# Editing a minibinder against a rosid LOB domain-containing protein

The surface this binder covers is a mostly helical stretch of a LOB domain-containing protein from rosids, where a patch of greasy side chains lies among serines and charged groups. The binder is an 89-residue helical miniprotein. Nothing here comes from a binding measurement: every structure and every outcome is predicted.

Target sequence: MGGNSPCASCKLLRRRCAKDCTFAPYFPSHEPQKFAIVHKVFGASNVSKMLQELPIHQRADAVSSLVYEANARLLKQKYFASKCKMNK

Starting binder: NKKSFKKLRKIAKKLRKLLKKAEGSLYSILIEAFLNRIEVILSKEENIDKAIRLLESAITLLKKALKKSGIDVKEAKELLKEVEEIKKQ

Backbone model:
Amino acid sequence: MGGNSPCASCKLLRRRCAKDCTFAPYFPSHEPQKFAIVHKVFGASNVSKMLQELPIHQRADAVSSLVYEANARLLKQKYFASKCKMNK
Amino acid sequence: NKKSFKKLRKIAKKLRKLLKKAEGSLYSILIEAFLNRIEVILSKEENIDKAIRLLESAITLLKKALKKSGIDVKEAKELLKEVEEIKKQ
Repeated sequence: MGGNSPCASCKLLRRRCAKDCTFAPYFPSHEPQKFAIVHKVFGASNVSKMLQELPIHQRADAVSSLVYEANARLLKQKYFASKCKMNK
Repeated sequence: NKKSFKKLRKIAKKLRKLLKKAEGSLYSILIEAFLNRIEVILSKEENIDKAIRLLESAITLLKKALKKSGIDVKEAKELLKEVEEIKKQ
């Protein structure tokens, strides 16, 4: 039954989204950039390992904190690159 | 409630110092992400319950990391007790 759309992570990774997918509860298909940023910064396998180290009730906070950190790292990198170009 | 935020900021400072003992592990990446988020919440003095919840998660994960490395967990246990006492207020 293909009625269950793959979550954003399985869609990006081009794999079947199993019923017990670790990412599915936190990376819905309508928020594709959410997974894209944590995948880019940390890697999908690292994120999966981090979440599996936590009890289920703490995983949502972990995902939001990793998304926040990924955004902060990319923003810091862009600012630094811009500053270097201005200050030859 | 400003007293509680001040106490939580001190706990977060101690936790960051203790994290250096587990630096380089996969746990440390997640603990640091928690801490960076916690520090923002505490500086804005908003949503103290979220800060407490994130601190409990970070300290529990740090305890696991320290045990795995064979490092004494007494300080991490004391920090968790301090957070639980603030939570009861």

In the starting model, the binder's second helix lies along the target. Its L26, I29 and L30 gather around target M50, while A33, F34, N36, R37 and V40 follow the target helix running from D61 to E69. The binder's third helix adds contacts to target E53 and D61. The numbering of the chains overlaps, so below I label target residues as such; all others belong to the binder.

## 1. L26->G and A33->D

Honestly, the L26->G, A33->D mutant looks like a big step backward in the prediction. L26 normally rests against target N46, K49 and M50, and A33 against target S65 and E69. The variant has no reliable docked arrangement at all. Glycine removes a greasy side chain and tends to loosen helices, while aspartate brings negative charge toward target E69. Either could be responsible.

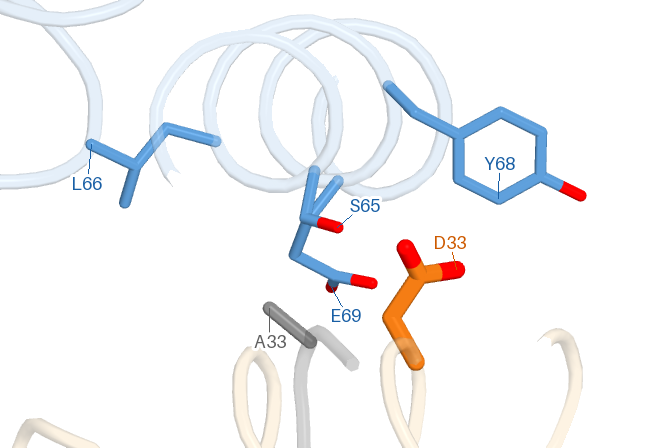
A33->D with target S65, L66, Y68 and E69; in these close-ups the old side chain is gray, the new one orange and the target's residues blue. The close-ups each come from a single predicted structure, whose polar contacts are dashed; some don't hold up in repeat predictions, and the text doesn't count them.

## 2. A33->N

For A33->N alone, the computed binding call is much weaker than the best design so far, still the starting binder. Again the model cannot place the binder with confidence. Asparagine is neutral, so charge repulsion is not needed for trouble here. My inference is that the space by target S65 and E69 suits a methyl group and little more.

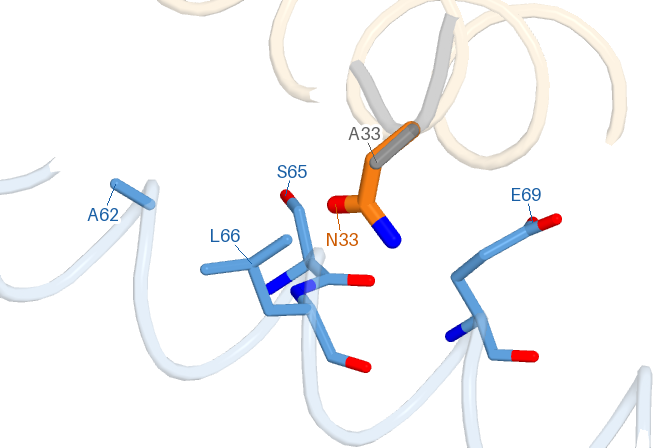
A33->N, with the variant laid onto the earlier design's pose, beside target A62, S65, L66 and E69.

## 3. K2->H and L54->I

After K2->H and L54->I, predicted binding improves. Position 2, in the first helix, makes no lasting target contact with either side chain. Isoleucine at 54 leans on target D61 just as leucine does. Elsewhere, R37 gives up its packing against target S64 and its hydrogen bond to target S65. These contacts don't explain the gain, and neither edit can take sole credit. Both carry forward.

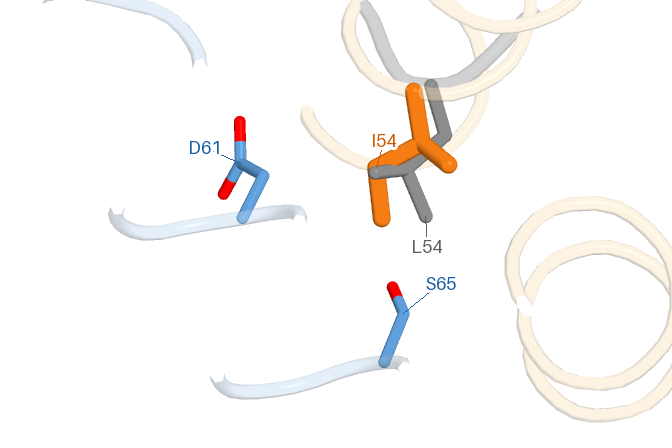
L54->I beside target D61 and S65.

## 4. A33->R, F34->D and R37->L

The A33->R, F34->D, R37->L mutant models as a step backward. The binder shifts on the target, and position 33 now touches target S65 instead of E69. Aspartate loses the phenylalanine's packing on target A62 and S65. Leucine loses the arginine's hydrogen bond to target S64 and its contact with target S65 and Y68. The middle of the helix seems to have let go, though the blame can't be divided.

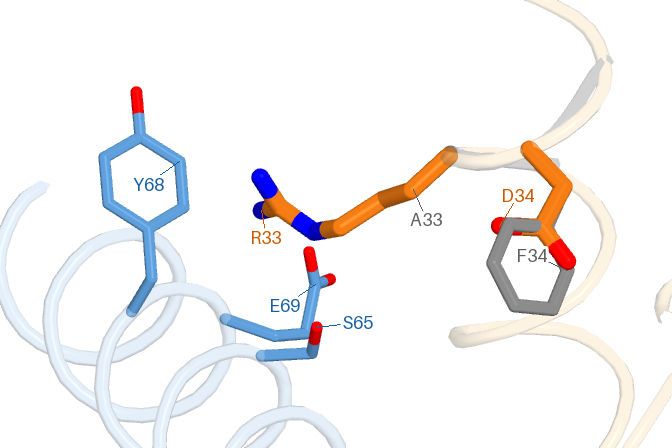
A33->R and F34->D, with the old binder laid onto the new pose, beside target S65, Y68 and E69.

## 5. R37->H

With R37->H, the predicted call is stronger than the best design so far. Arginine hydrogen-bonds to target S64 and lies against target S65 and Y68. Histidine packs against all of these and hydrogen-bonds to target S65, while K50 picks up a hydrogen bond to target S64. A compact polar ring plausibly fits between serines and a tyrosine better than a long, flexible chain. H37 is kept.

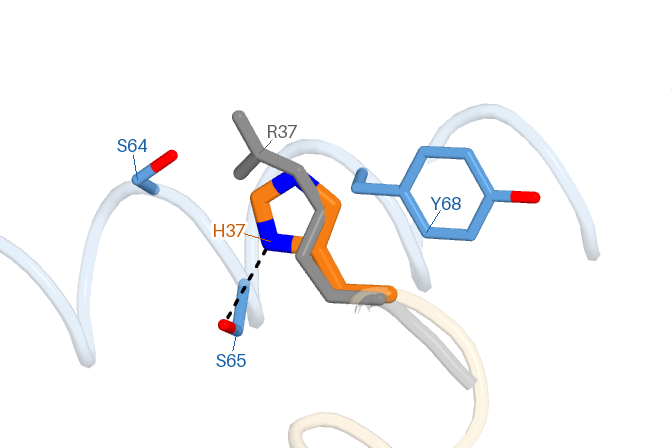
R37->H among target S64, S65 and Y68.

## 6. L30->M, H37->L and K64->Y

Following L30->M, H37->L and K64->Y, modelled binding deteriorates sharply. Methionine keeps target M50 and L66 but trades target L54 for N46 and V47. Leucine at 37 still touches target S65 and Y68, but cannot hydrogen-bond, and K50's bond to target S64 goes too. Tyrosine replaces a salt bridge to target E53 with simple packing. The lost polar pairings are reasonable suspects, though no edit is isolated.

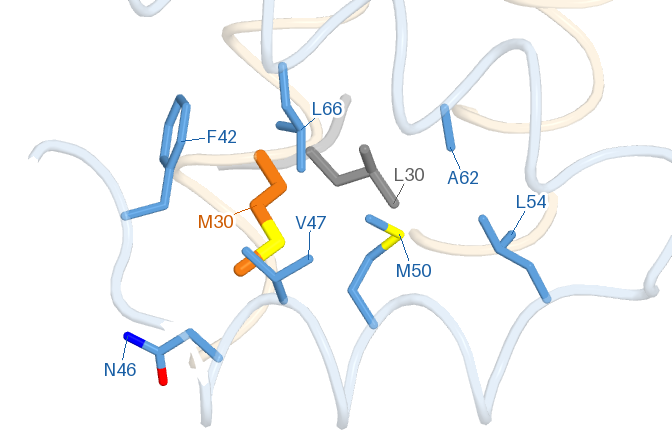
L30->M among target N46, V47, M50, L54 and L66.

## 7. L8->F and K88->A

Honestly, the L8->F, K88->A mutant looks like a wash in the model. These positions sit in the first and fourth helices, and neither holds a contact with the target before or after. L61 gains a contact with target E53 and L30 loses target L54, with no apparent net effect. Neither edit is kept.

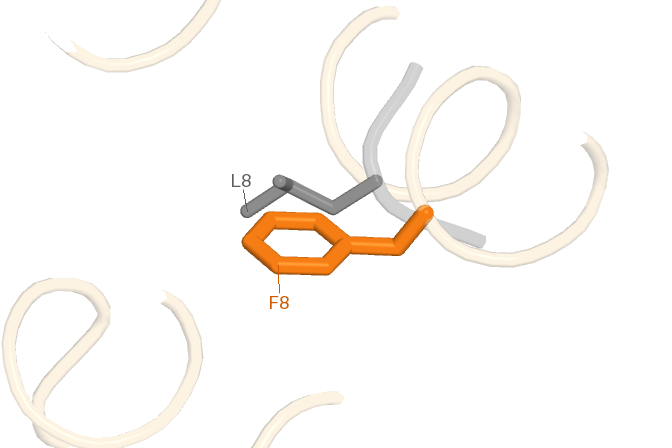
L8->F, with no target residue close enough to be drawn.

## 8. A33->Y

For A33->Y, the computed call is far weaker than the best design so far. Tyrosine keeps the alanine's contact with target E69 and reaches target F42, which sounds attractive. But I29 loses target F42, L30 loses target L66, and H37 loses target S64. The big ring probably props the helices apart. Together with the asparagine result, this points to a size limit at 33.

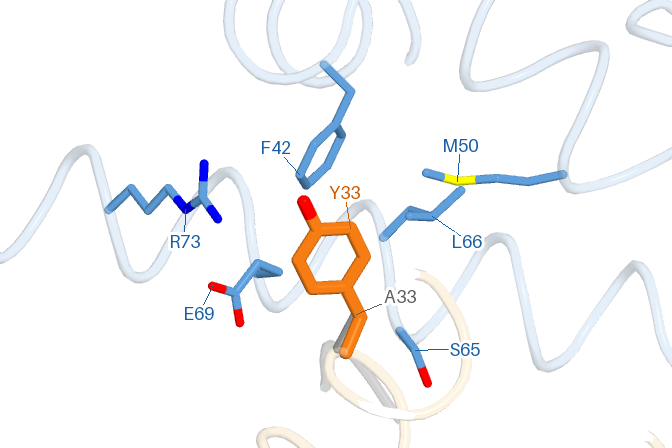
A33->Y with target F42, S65, L66 and E69.

## 9. R53->Y and S57->Y

After R53->Y and S57->Y, both in the third helix, predicted binding drops steeply. R53's salt bridge to target D61 gives way to packing on target Q58 and D61 and a hydrogen bond to the backbone of target H57. S57 contacts only target Q58, whereas its replacement spreads over target L54, Q58, D61 and A62.

The binder moves, however, and L26, I29 and L30 lose contact with target N46, M50 and L54 respectively. The added bulk, the missing charge or both may outweigh the new contacts.

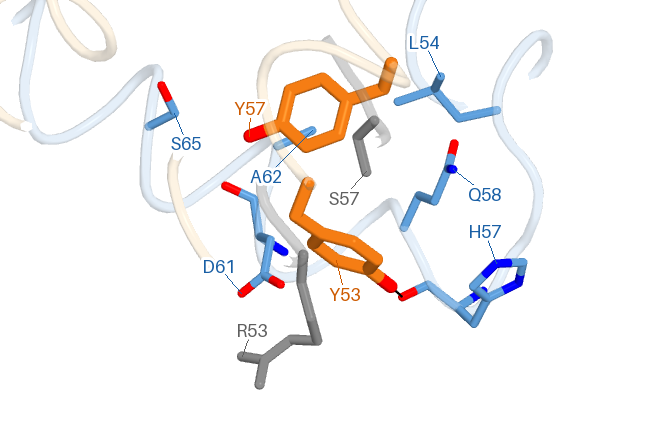
S57->Y and R53->Y with target L54, H57, Q58, D61 and A62.

## 10. N36->R and I59->A

The N36->R, I59->A mutant is predicted to be a large step backward. Arginine turns the hydrogen bond to target E69 into a salt bridge, but also brings positive charge close to target R73. I59 doesn't touch the target, so shrinking it may instead weaken the binder's own packing. I29 also loses target M50, and L30 loses target L54. Repulsion and a loosened fold are both possible explanations.

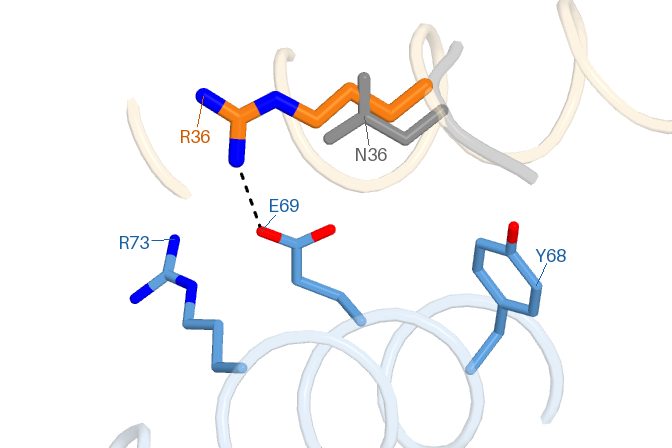
N36->R near target Y68, E69 and R73.

## 11. A33->M, H37->F and L61->Q

For A33->M, H37->F and L61->Q together, the modelled call is much weaker. No dependable binding arrangement emerges, so there are no new contacts to read. Methionine enlarges the residue facing target E69, phenylalanine cannot make H37's hydrogen bond to target S65, and glutamine puts a polar group against target L54. The result fits crowding at 33 without proving it.

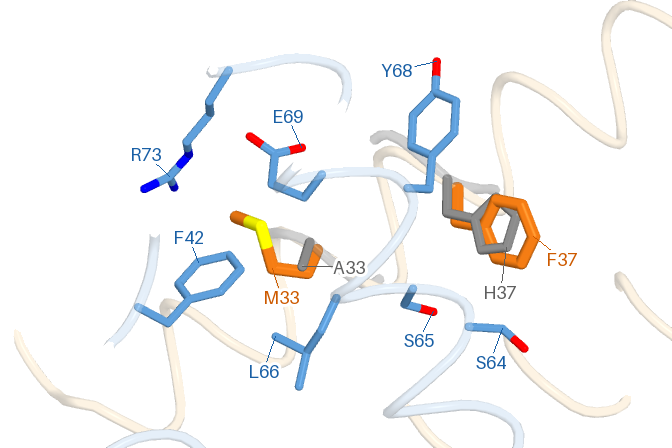
H37->F and A33->M with target F42, S64, S65, Y68 and E69.

## 12. Y27->A, V40->F and A65->L

Following Y27->A, V40->F and A65->L, computed binding improves. Alanine gives up the tyrosine's hydrogen bond and packing with target E53. Phenylalanine at 40 rests on target Y68, as valine does, and position 65 stays off the target. The contacts offer no clear reason for the gain. Alanine favors helices and leucine might fill out the binder's fold, but those are guesses. All three edits carry forward.

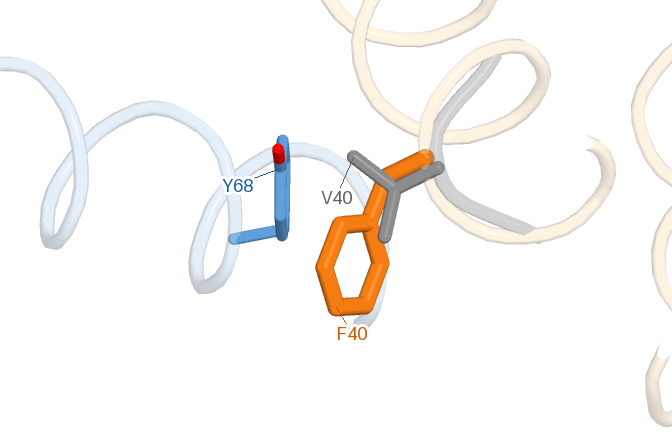
V40->F next to target Y68.

## 13. F40->M

In the prediction, the F40->M mutant looks like a wash. Methionine lies against target Y68 in place of the ring, so this contact apparently doesn't depend on aromatic stacking. F40 stays.

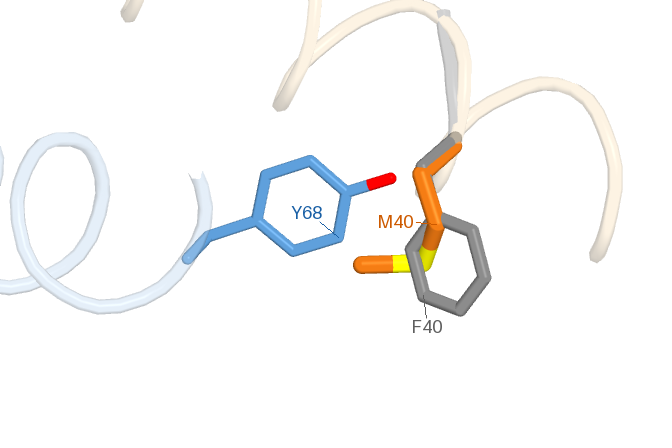
F40->M next to target Y68.

## 14. F40->V

For the reversal F40->V, the predicted call is essentially unchanged from the best design so far. Valine still reaches target Y68, although K64 loses its hydrogen bond to the backbone of target E53. This is a useful control: it suggests that variant 12 owes its gain mainly to Y27->A, A65->L or their combination. With no advantage to switching, F40 remains.

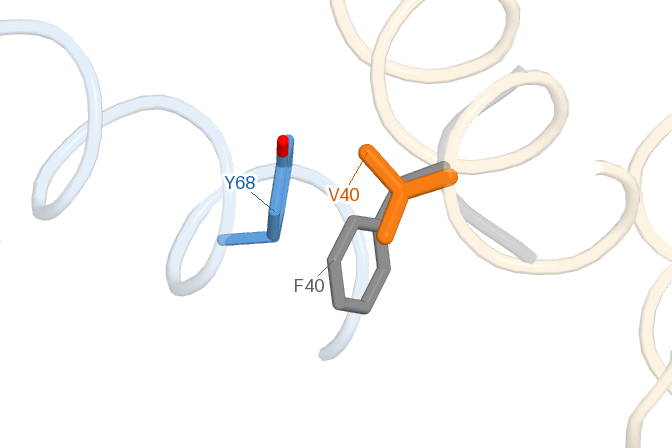
F40->V beside target Y68.

## 15. L26->S, L30->M and K50->R

After L26->S, L30->M and K50->R, modelled binding deteriorates. Serine hydrogen-bonds to target N46 but no longer covers target K49 and M50. Methionine again leaves target L54, reaching target F42, N46 and V47. Arginine keeps the hydrogen bond to target S64 and adds a salt bridge to target D61, while K64 loses its bridge to target E53. The new polar contacts apparently don't compensate for the disturbed packing, whichever edit matters most.

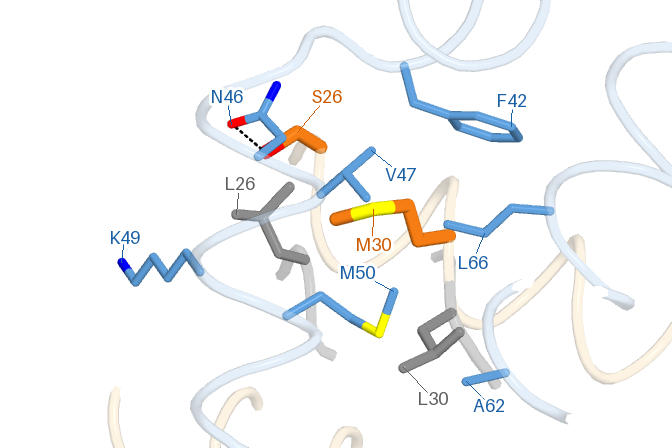
L30->M and L26->S with target F42, N46, V47, K49, M50 and L66.

## 16. L26->E

Honestly, the L26->E mutant looks like a step backward in predicted binding. You might expect glutamate to pair with target K49, but it touches only target N46, dropping the leucine's contacts with target K49 and M50. I29 also loses target M50, and L30 loses target L54. This single edit suggests that 26 needs hydrophobic bulk, consistent with the glycine and serine variants.

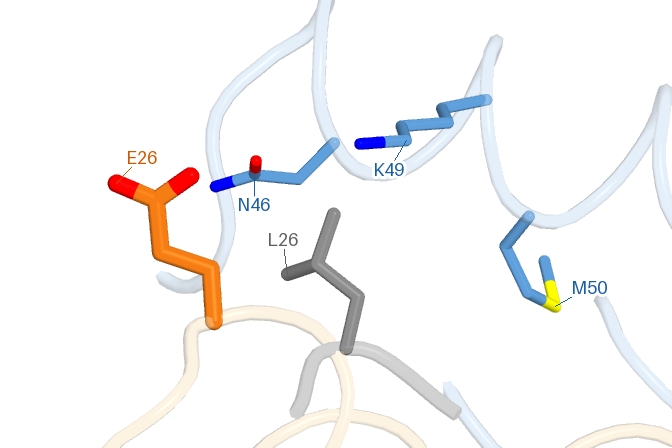
L26->E with target N46, K49 and M50.

## 17. F34->Y

For F34->Y, the computed call is about level with the best design so far. The ring still packs against target A62 and S65, and the added hydroxyl finds no steady target partner. S57 loses touch with target Q58 at no evident cost. Either ring seems able to cover these small residues, and F34 is retained.

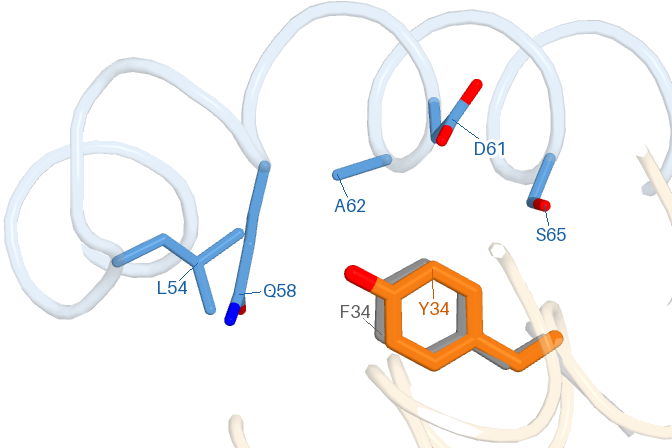
F34->Y with target Q58, D61, A62 and S65.

## 18. L61->M

After L61->M, predicted binding remains comparable. Leucine only grazes target E53 and L54, whereas methionine settles against target L54. Meanwhile, K64 loses its salt bridge and backbone hydrogen bond to target E53, and S57 loses target Q58. These changes may cancel, or each may matter little. L61 stays.

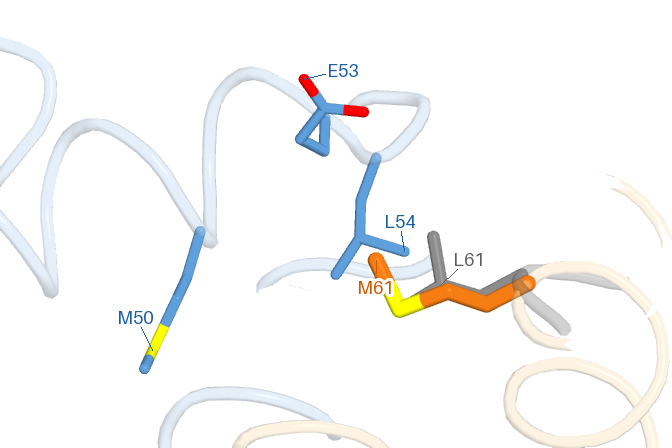
L61->M near target M50, E53 and L54.

## 19. S57->N

The S57->N mutant models as a wash. Asparagine packs against target Q58 as serine does, and K64's hydrogen bond to the backbone of target E53 drops out. A modest polar side chain appears to be tolerated here without adding anything, so S57 is kept.

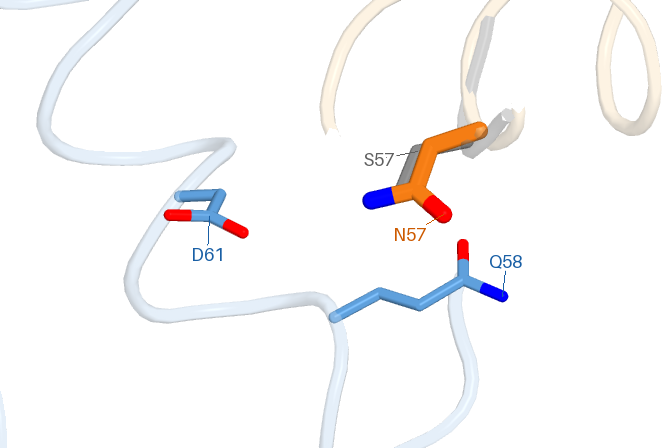
S57->N beside target Q58 and D61.

## What this target wants from a binder

The best design overall is variant 12, carrying K2->H, Y27->A, R37->H, V40->F, L54->I and A65->L. Its predicted binding is far better than the starting binder's, and its modelled interface is confident.

Final binder: NHKSFKKLRKIAKKLRKLLKKAEGSLASILIEAFLNHIEFILSKEENIDKAIRILESAITLLKKLLKKSGIDVKEAKELLKEVEEIKKQ

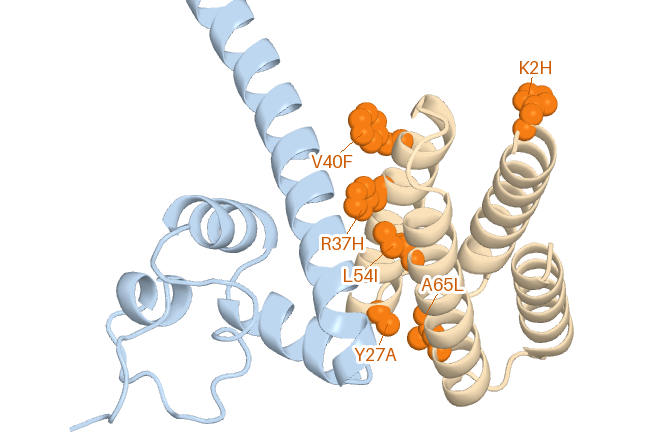
The whole final complex, with the target pale blue, the binder pale orange and the side chains that differ from the start as orange spheres.

The predictions favor a second helix that sits close to the target, with hydrophobic L26, I29 and L30 around target M50. They favor alanine at 33, a phenylalanine or tyrosine ring at 34 over target A62 and S65, and histidine at 37 among target S64, S65 and Y68. Of the edits kept, only R37->H shows a benefit on its own. Position 40 accepts valine, methionine or phenylalanine against target Y68, and 27 can do without its tyrosine.

Around that core, the favored design pairs N36 with target E69, K50 with target S64, R53 with target D61, and K64 and K68 with target E53. Their individual worth is untested, and K64's contacts can lapse with little predicted effect. Serine or asparagine serves at 57, and leucine or methionine at 61.

The models argue most clearly against enlarging 33 or putting a polar residue such as glutamate at 26. Combined edits also caution against methionine at 30, arginine at 36, purely hydrophobic residues at 37, and paired tyrosines at 53 and 57. On this surface, a new contact is seldom predicted to pay when it disturbs the packing around target M50.